User: How does a minibinder grip a mostly oily patch, where exposed aromatic and aliphatic side chains offer few polar anchors? My target is a STAS/SEC14 domain-containing protein from Hoeflea.

Target: MITVLEGYPDDVLAVSFTGTVTANDYETVLVPETSRRVDQHGSIRLLCQMGPEFEAMAPGAMWSDTKLGLSRWSDFERLAFVSDVVWLRDAIMIFAPVLHYPVRTFANAELAQARAWVLEGK

Starting binder: SEELDRRMRRVMRDYVRRVIDEAEEEIEEARRAGRSEEEIEALMLAALRRIMVDLLEIRAQFAALQ

Predicted complex (target, then binder):
């Protein structure tokens, strides 16, 4: 499941991943919310929280995520990933150089630091 | 160097785009042939695994130049 978090400006999309995240979650939540905000603001920042209730990414969700990052290559200013899941943090950092904008990973205990980083200068 | 990093990122991006485009064609053909969702997911995972392995290899090659 993907849930939009409150308490962020409209040009900062913050989401929480819980349970098994699917391609349908991307298509019905993340893609439309990204598209709407990019259309309104030109570029946005993303915070993705994969906390203790996050279980897995379905293969279709991983595929959708990869395509979104490439299709929106110039539409993101910063991506923050908040997770204690080591393999996921490692995969994100391997892929990060493909993207031209800053990508950072944070531990679950560092959510406040991740929020401060995506809100920097706003 | 900054120039080597920019070149590495471009090589990585072009490579990933090519793999995704090729896999999308393969997935589309599999869907038209009526293959199961499990078979389609296996194609996605195979492409993603190939990307991760090869991105690590590209990074290692550029690190050796520094």
């Amino acid at each position: 499941m993907i849930t939009v978090l409150e308490g962020y400006p409209d040009d900062v999309l913050a989401v929480s991943f819980t349970g098994t995240v699917t391609a349908n979650d991307y298509e019905t939540v993340l893609v439309p919310e990204t598209s709407r905000r990019v259309d309104q603001h030109g570029s946005i920042r993303l915070l993705c929280q994969m906390g203790p209730e996050f279980e897995a990414m379905a293969p279709g969700a991983m595929w959708s995520d990869t395509k979104l990052g490439l299709s929106r290559w110039s539409d993101f200013e910063r991506l923050a990933f908040v997770s204690d899941v080591v393999w996921l943090r490692d995969a994100i950092m391997i892929f990060a150089p493909v993207l031209h904008y800053p990508v950072r990973t944070f531990a679950n205990a560092e959510l406040a630091q991740a929020r401060a980083w995506v809100l920097e200068g706003k | 160097s900054e120039e080597l990093d920019r070149r590495m990122r471009r090589v990585m991006r072009d490579y990933v785009r090519r793999v995704i485009d090729e896999a999308e064609e393969e997935i589309e053909e599999a869907r038209r042939a009526g293959r199961s969702e499990e078979e389609i997911e296996a194609l996605m995972l195979a492409a993603l695994r190939r990307i991760m392995v090869d991105l690590l290899e590209i990074r290692a090659q550029f690190a050796a130049l520094q």

Advisor: Largely by matching its shape. The binder's two helices cover the target's W63, L70 and a stretch from I94 to V98, while binder E24 pairs with target K67. These structures and all effects on binding come from computation, with nothing measured.

User: Would M to I at position 44 plus R to K at position 59 hurt how this binder sticks?

Advisor: M44 rests against target W63, and R59 hydrogen-bonds to the backbone of target M93. No real effect is predicted. I44 reaches target P59 and W63, apparently an adequate replacement, while K59 finds no lasting partner. The starting design remains the current lead.

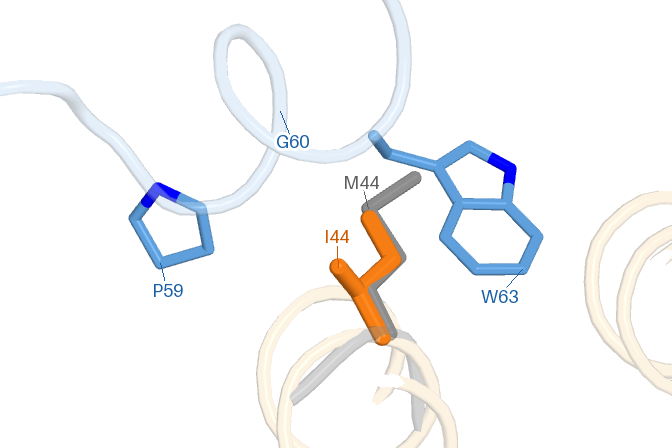
M to I at position 44, with the old side chain gray, the new orange, and target P59, G60 and W63 blue. In every panel, a dashed line is a polar contact in that particular model; the text follows the consensus of the predictions, so the two can differ.

User: How does binding shift, if at all, with M to V at position 44?

Advisor: This shortens the same neighbor of target W63. Predicted binding drops sharply, and no reliable bound arrangement emerges. Valine may lack the reach of methionine and isoleucine.

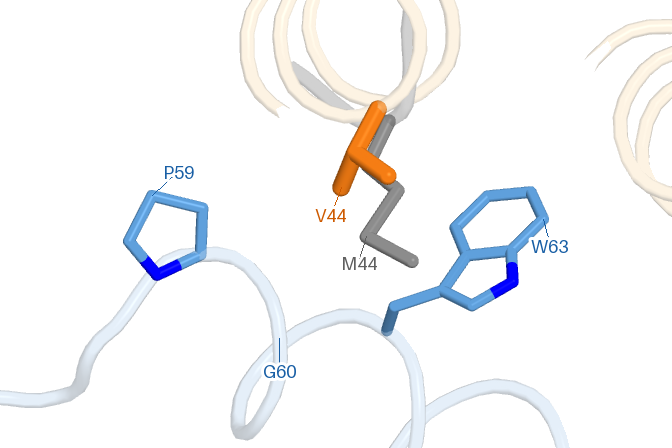
M to V at position 44, beside target P59, G60 and W63.

User: Will E to L at position 24 with L to T at position 45 bind worse?

Advisor: E24 hydrogen-bonds to target W63 and forms the K67 salt bridge; L45 touches target P59. Yes, much worse binding is expected, with no convincing placement. Losing the polar anchor could be responsible, as could reduced packing against proline.

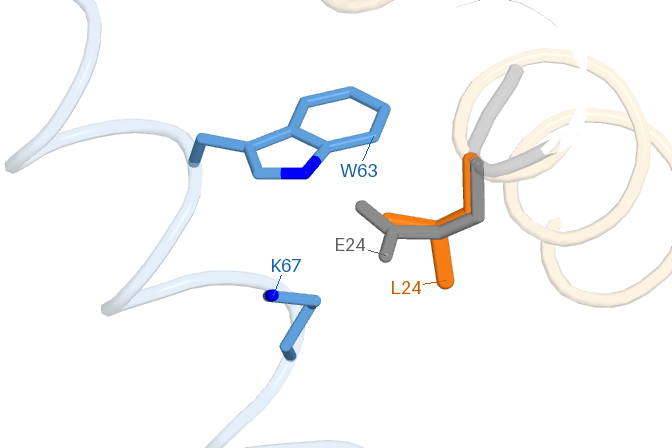
E to L at position 24, overlaid on the earlier pose near target W63 and K67.

User: Evaluate R to M at position 17 against the current lead.

Advisor: R17 lies against target L70. The mutant probably matches the lead in predicted binding and is set aside. Methionine keeps that contact, plausibly standing in for arginine's hydrocarbon stem.

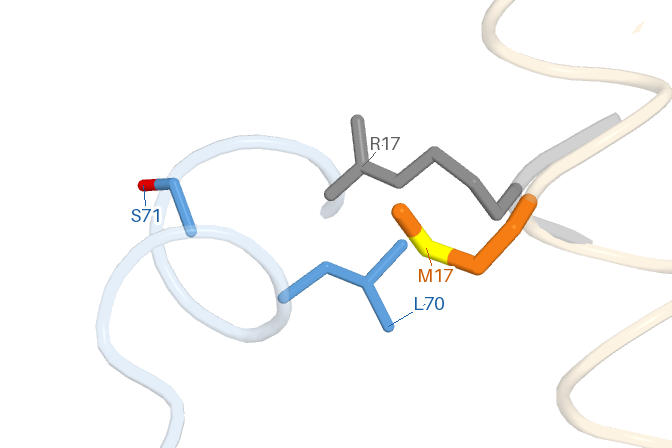
R to M at position 17, near target L70 and S71.

User: Where does I to V at position 20 with E to D at position 41 land?

Advisor: I20 touches target W63, T66 and L70; E41 meets target P59. The mutant is predicted to land higher and becomes the current lead. V20 keeps W63 and L70, D41 keeps P59, and binder R59 loses its hydrogen bond. These contacts don't explain the gain or single out either substitution.

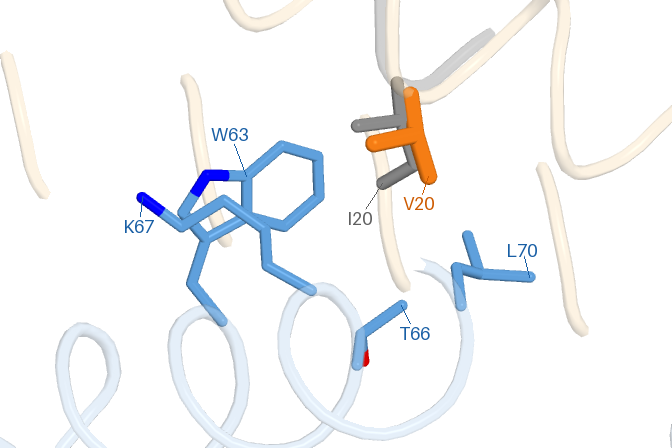
I to V at position 20, among target W63, T66, K67 and L70.

User: Would M to W at position 12 plus R to V at position 59 hurt?

Advisor: M12 sits against target P97, while R59 now just grazes target M93 and I94. Yes, it's predicted to hurt badly, leaving no credible complex. Tryptophan may crowd the interface, or losing arginine may be costly.

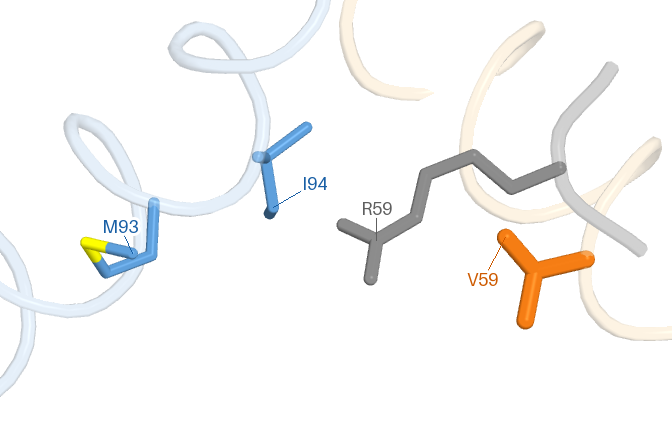
R to V at position 59, overlaid on the earlier pose near target M93 and I94.

User: How does binding shift with R to K at position 13 and D to H at position 41?

Advisor: R13 contacts target W73 and V98; D41 contacts target P59. Computed binding hardly shifts, so the lead stays. K13 retains W73, H41 retains P59, and binder R9 picks up target V98 and H100, perhaps compensating.

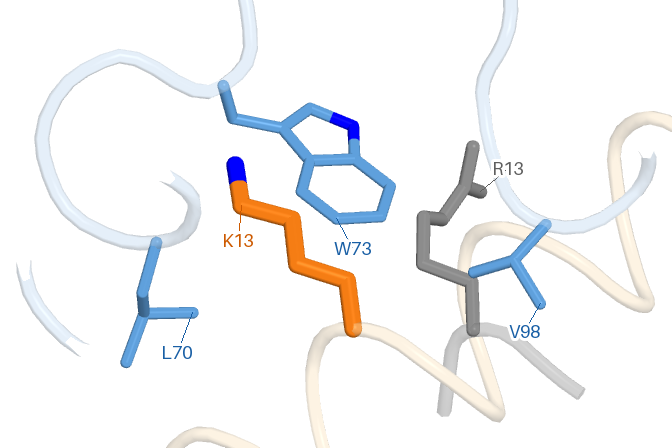
R to K at position 13, near target L70, W73 and V98.

User: Is R to A at position 59 going to bind worse?

Advisor: R59 only brushes target M93 and I94. Yes, far worse in the prediction, with no dependable docking. Such faint contacts don't explain that. Since lysine is tolerated in an earlier pair, length or positive charge may matter.

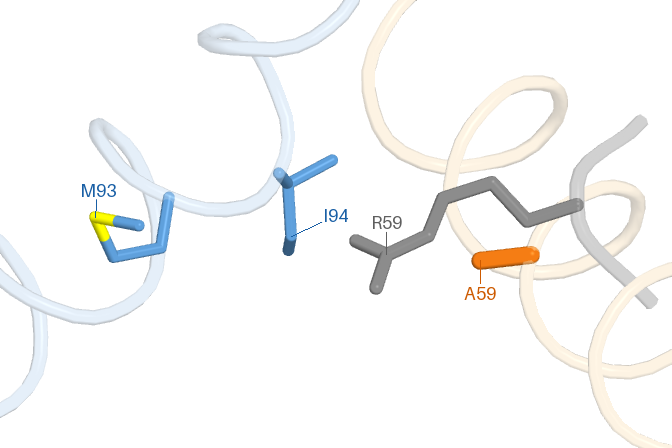
R to A at position 59, overlaid on the earlier pose beside target M93 and I94.

User: Evaluate R to I at both positions 17 and 59.

Advisor: R17 touches target L70 and hydrogen-bonds to its backbone; R59 skims target M93 and I94. The mutant is expected to underperform the lead. I17 loses steady contact and I59 only grazes I94. Isoleucine may lack the reach of the methionine and lysine tolerated at these respective positions.

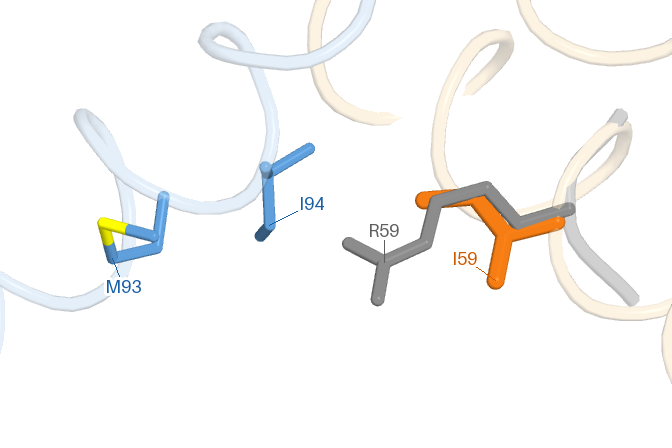
R to I at position 59, near target M93 and I94.

User: Where does I to L at position 27 with L to I at position 43 land?

Advisor: I27 borders target W63, while L43 has no persistent target contact. It lands above the lead in predicted binding, so both substitutions carry forward. L27 still meets W63, I43 stays off the interface, and binder R9 gains target V98 and H100. Leucine may fit the ring better, though an indirect effect from position 43 is also possible.

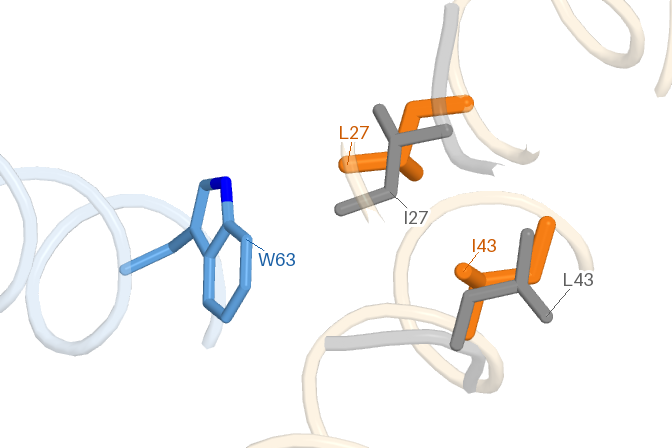
I to L at position 27 and L to I at position 43, with target W63.

User: Would D to E at position 41 plus L to R at position 45 hurt?

Advisor: Both existing residues lean on target P59. Yes, a large loss is predicted, although both replacements still reach it. The starting binder already accommodates E41, so I suspect arginine's charge against the nonpolar proline ring.

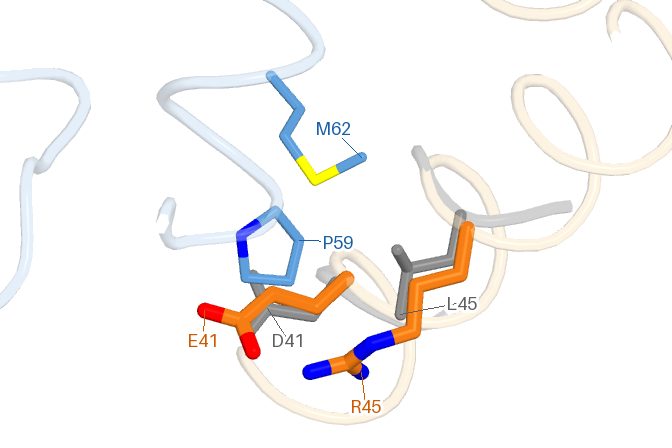
L to R at position 45 and D to E at position 41, near target P59 and M62.

User: How does binding shift with M to A at position 12?

Advisor: M12 now rests on target V98. Modelled binding shifts upward, making this the current lead. A12 keeps that contact, binder M8 and R59 join it, and binder M52 reaches target A91. The smaller side chain probably lets its neighbors settle closer.

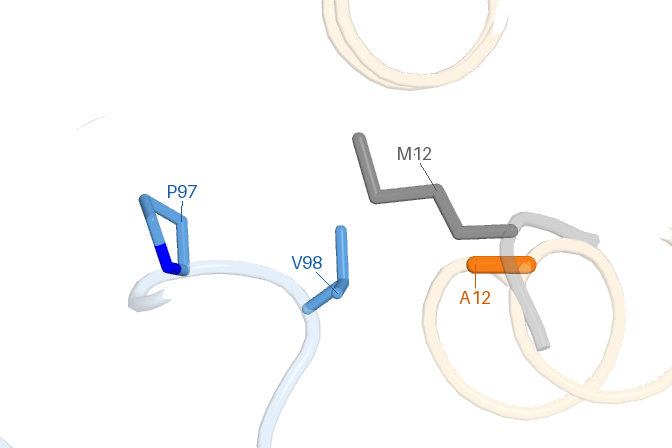
M to A at position 12, beside target P97 and V98.

User: Will R to W at position 13 with A to D at position 47 bind worse?

Advisor: R13 lies along target W73, and A47 against target W63. Yes, it's predicted to be much worse. W13 touches target L70 and W73, D47 still meets W63, and the second helix gains contact with target F95. The cost of stripping water from aspartate may outweigh the added packing, though neither substitution is isolated.

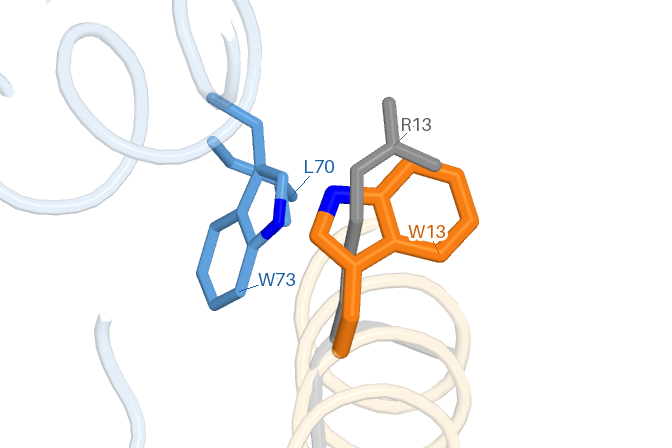
R to W at position 13, near target L70 and W73.

User: Evaluate A to L at position 12 with M to V at position 44.

Advisor: A12 touches target V98, and M44 target W63. The mutant is predicted to fall far short of the lead. The binder moves, placing L12 on target W87 and V44 on target F95 and V98. Crowding at 12 and insufficient reach at 44 would both fit the earlier results.

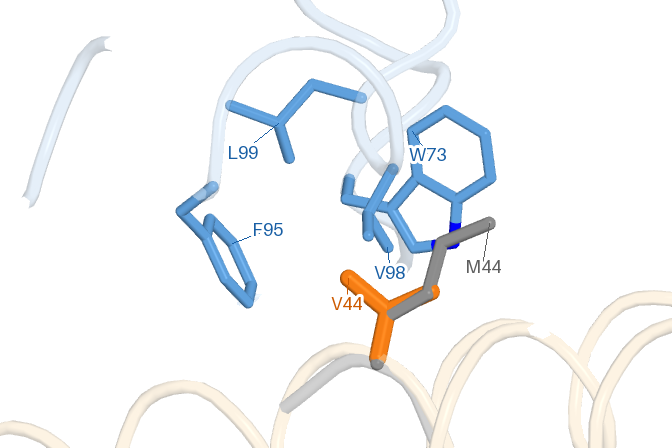
M to V at position 44, with the old binder overlaid on the new pose near target W73, F95, V98 and L99.

User: Where does V to A at position 20 with L to V at position 45 land?

Advisor: V20 spans target W63 and L70; L45 covers target P59. Predicted binding lands below the lead. V45 keeps P59 and A20 keeps W63, but both A20 and binder R17 lose L70. Alanine may be too small to bridge the gap, though position 45 could contribute.

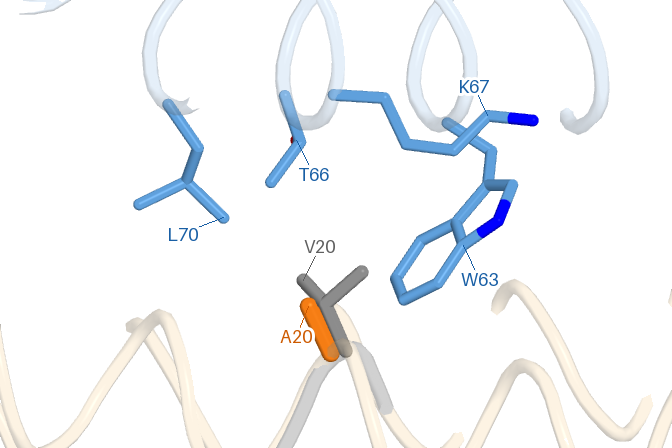
V to A at position 20, among target W63, T66, K67 and L70.

User: Would V to R at position 20 plus E to D at position 24 hurt?

Advisor: V20 contacts target W63 and L70, while E24 makes polar links to target W63 and K67. Yes, severe harm is predicted, with no trustworthy binding geometry. Arginine may force bulk and charge into an oily spot, and aspartate may fall short of glutamate's partners.

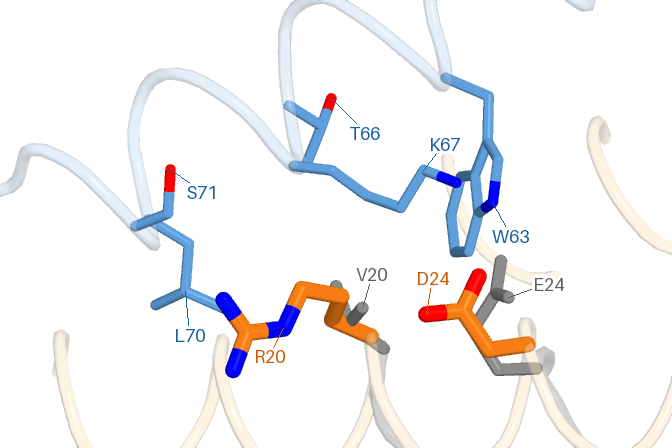
V to R at position 20 and E to D at position 24, overlaid on the earlier pose near target W63, K67 and L70.

User: Which design comes out best, and what does this target want?

Advisor: The best is the current lead: SEELDRRMRRVARDYVRRVVDEAEEELEEARRAGRSEEEIDAIMLAALRRIMVDLLEIRAQFAALQ

It carries A12, V20, L27, D41 and I43, and is predicted to bind far better than the start, with a confidently modelled interface.

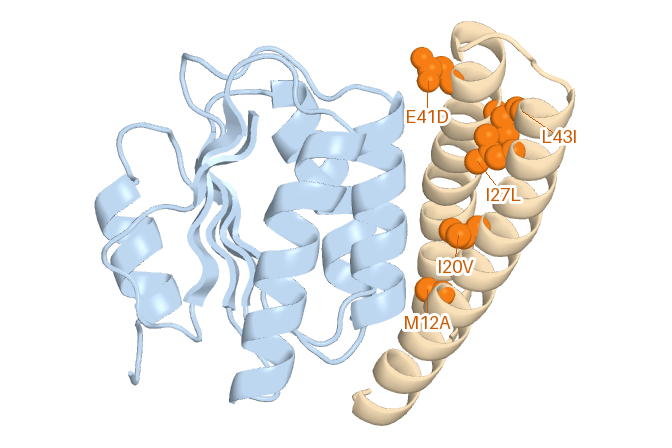
The final complex, with the target pale blue, the binder pale orange, and side chains changed from the start as orange spheres.

The predictions favor a nonpolar collar around target W63, built from binder V20, A23, L27, M44, A47 and L48, with E24 bonding to the ring's NH and to target K67. Binder L45 covers target P59, and a long side chain at 17 meets target L70. Around target V98, they favor a small residue at 12, leaving room for binder M8, R9 and L55. Binder M52 and L56 cover target I94, and position 59 seems to need a long, positive side chain.

They argue most directly against valine at 44 and alanine at 59. Paired substitutions also suggest avoiding bulk at 12, alanine at 20, replacement of E24, and charge at 20, 45 or 47.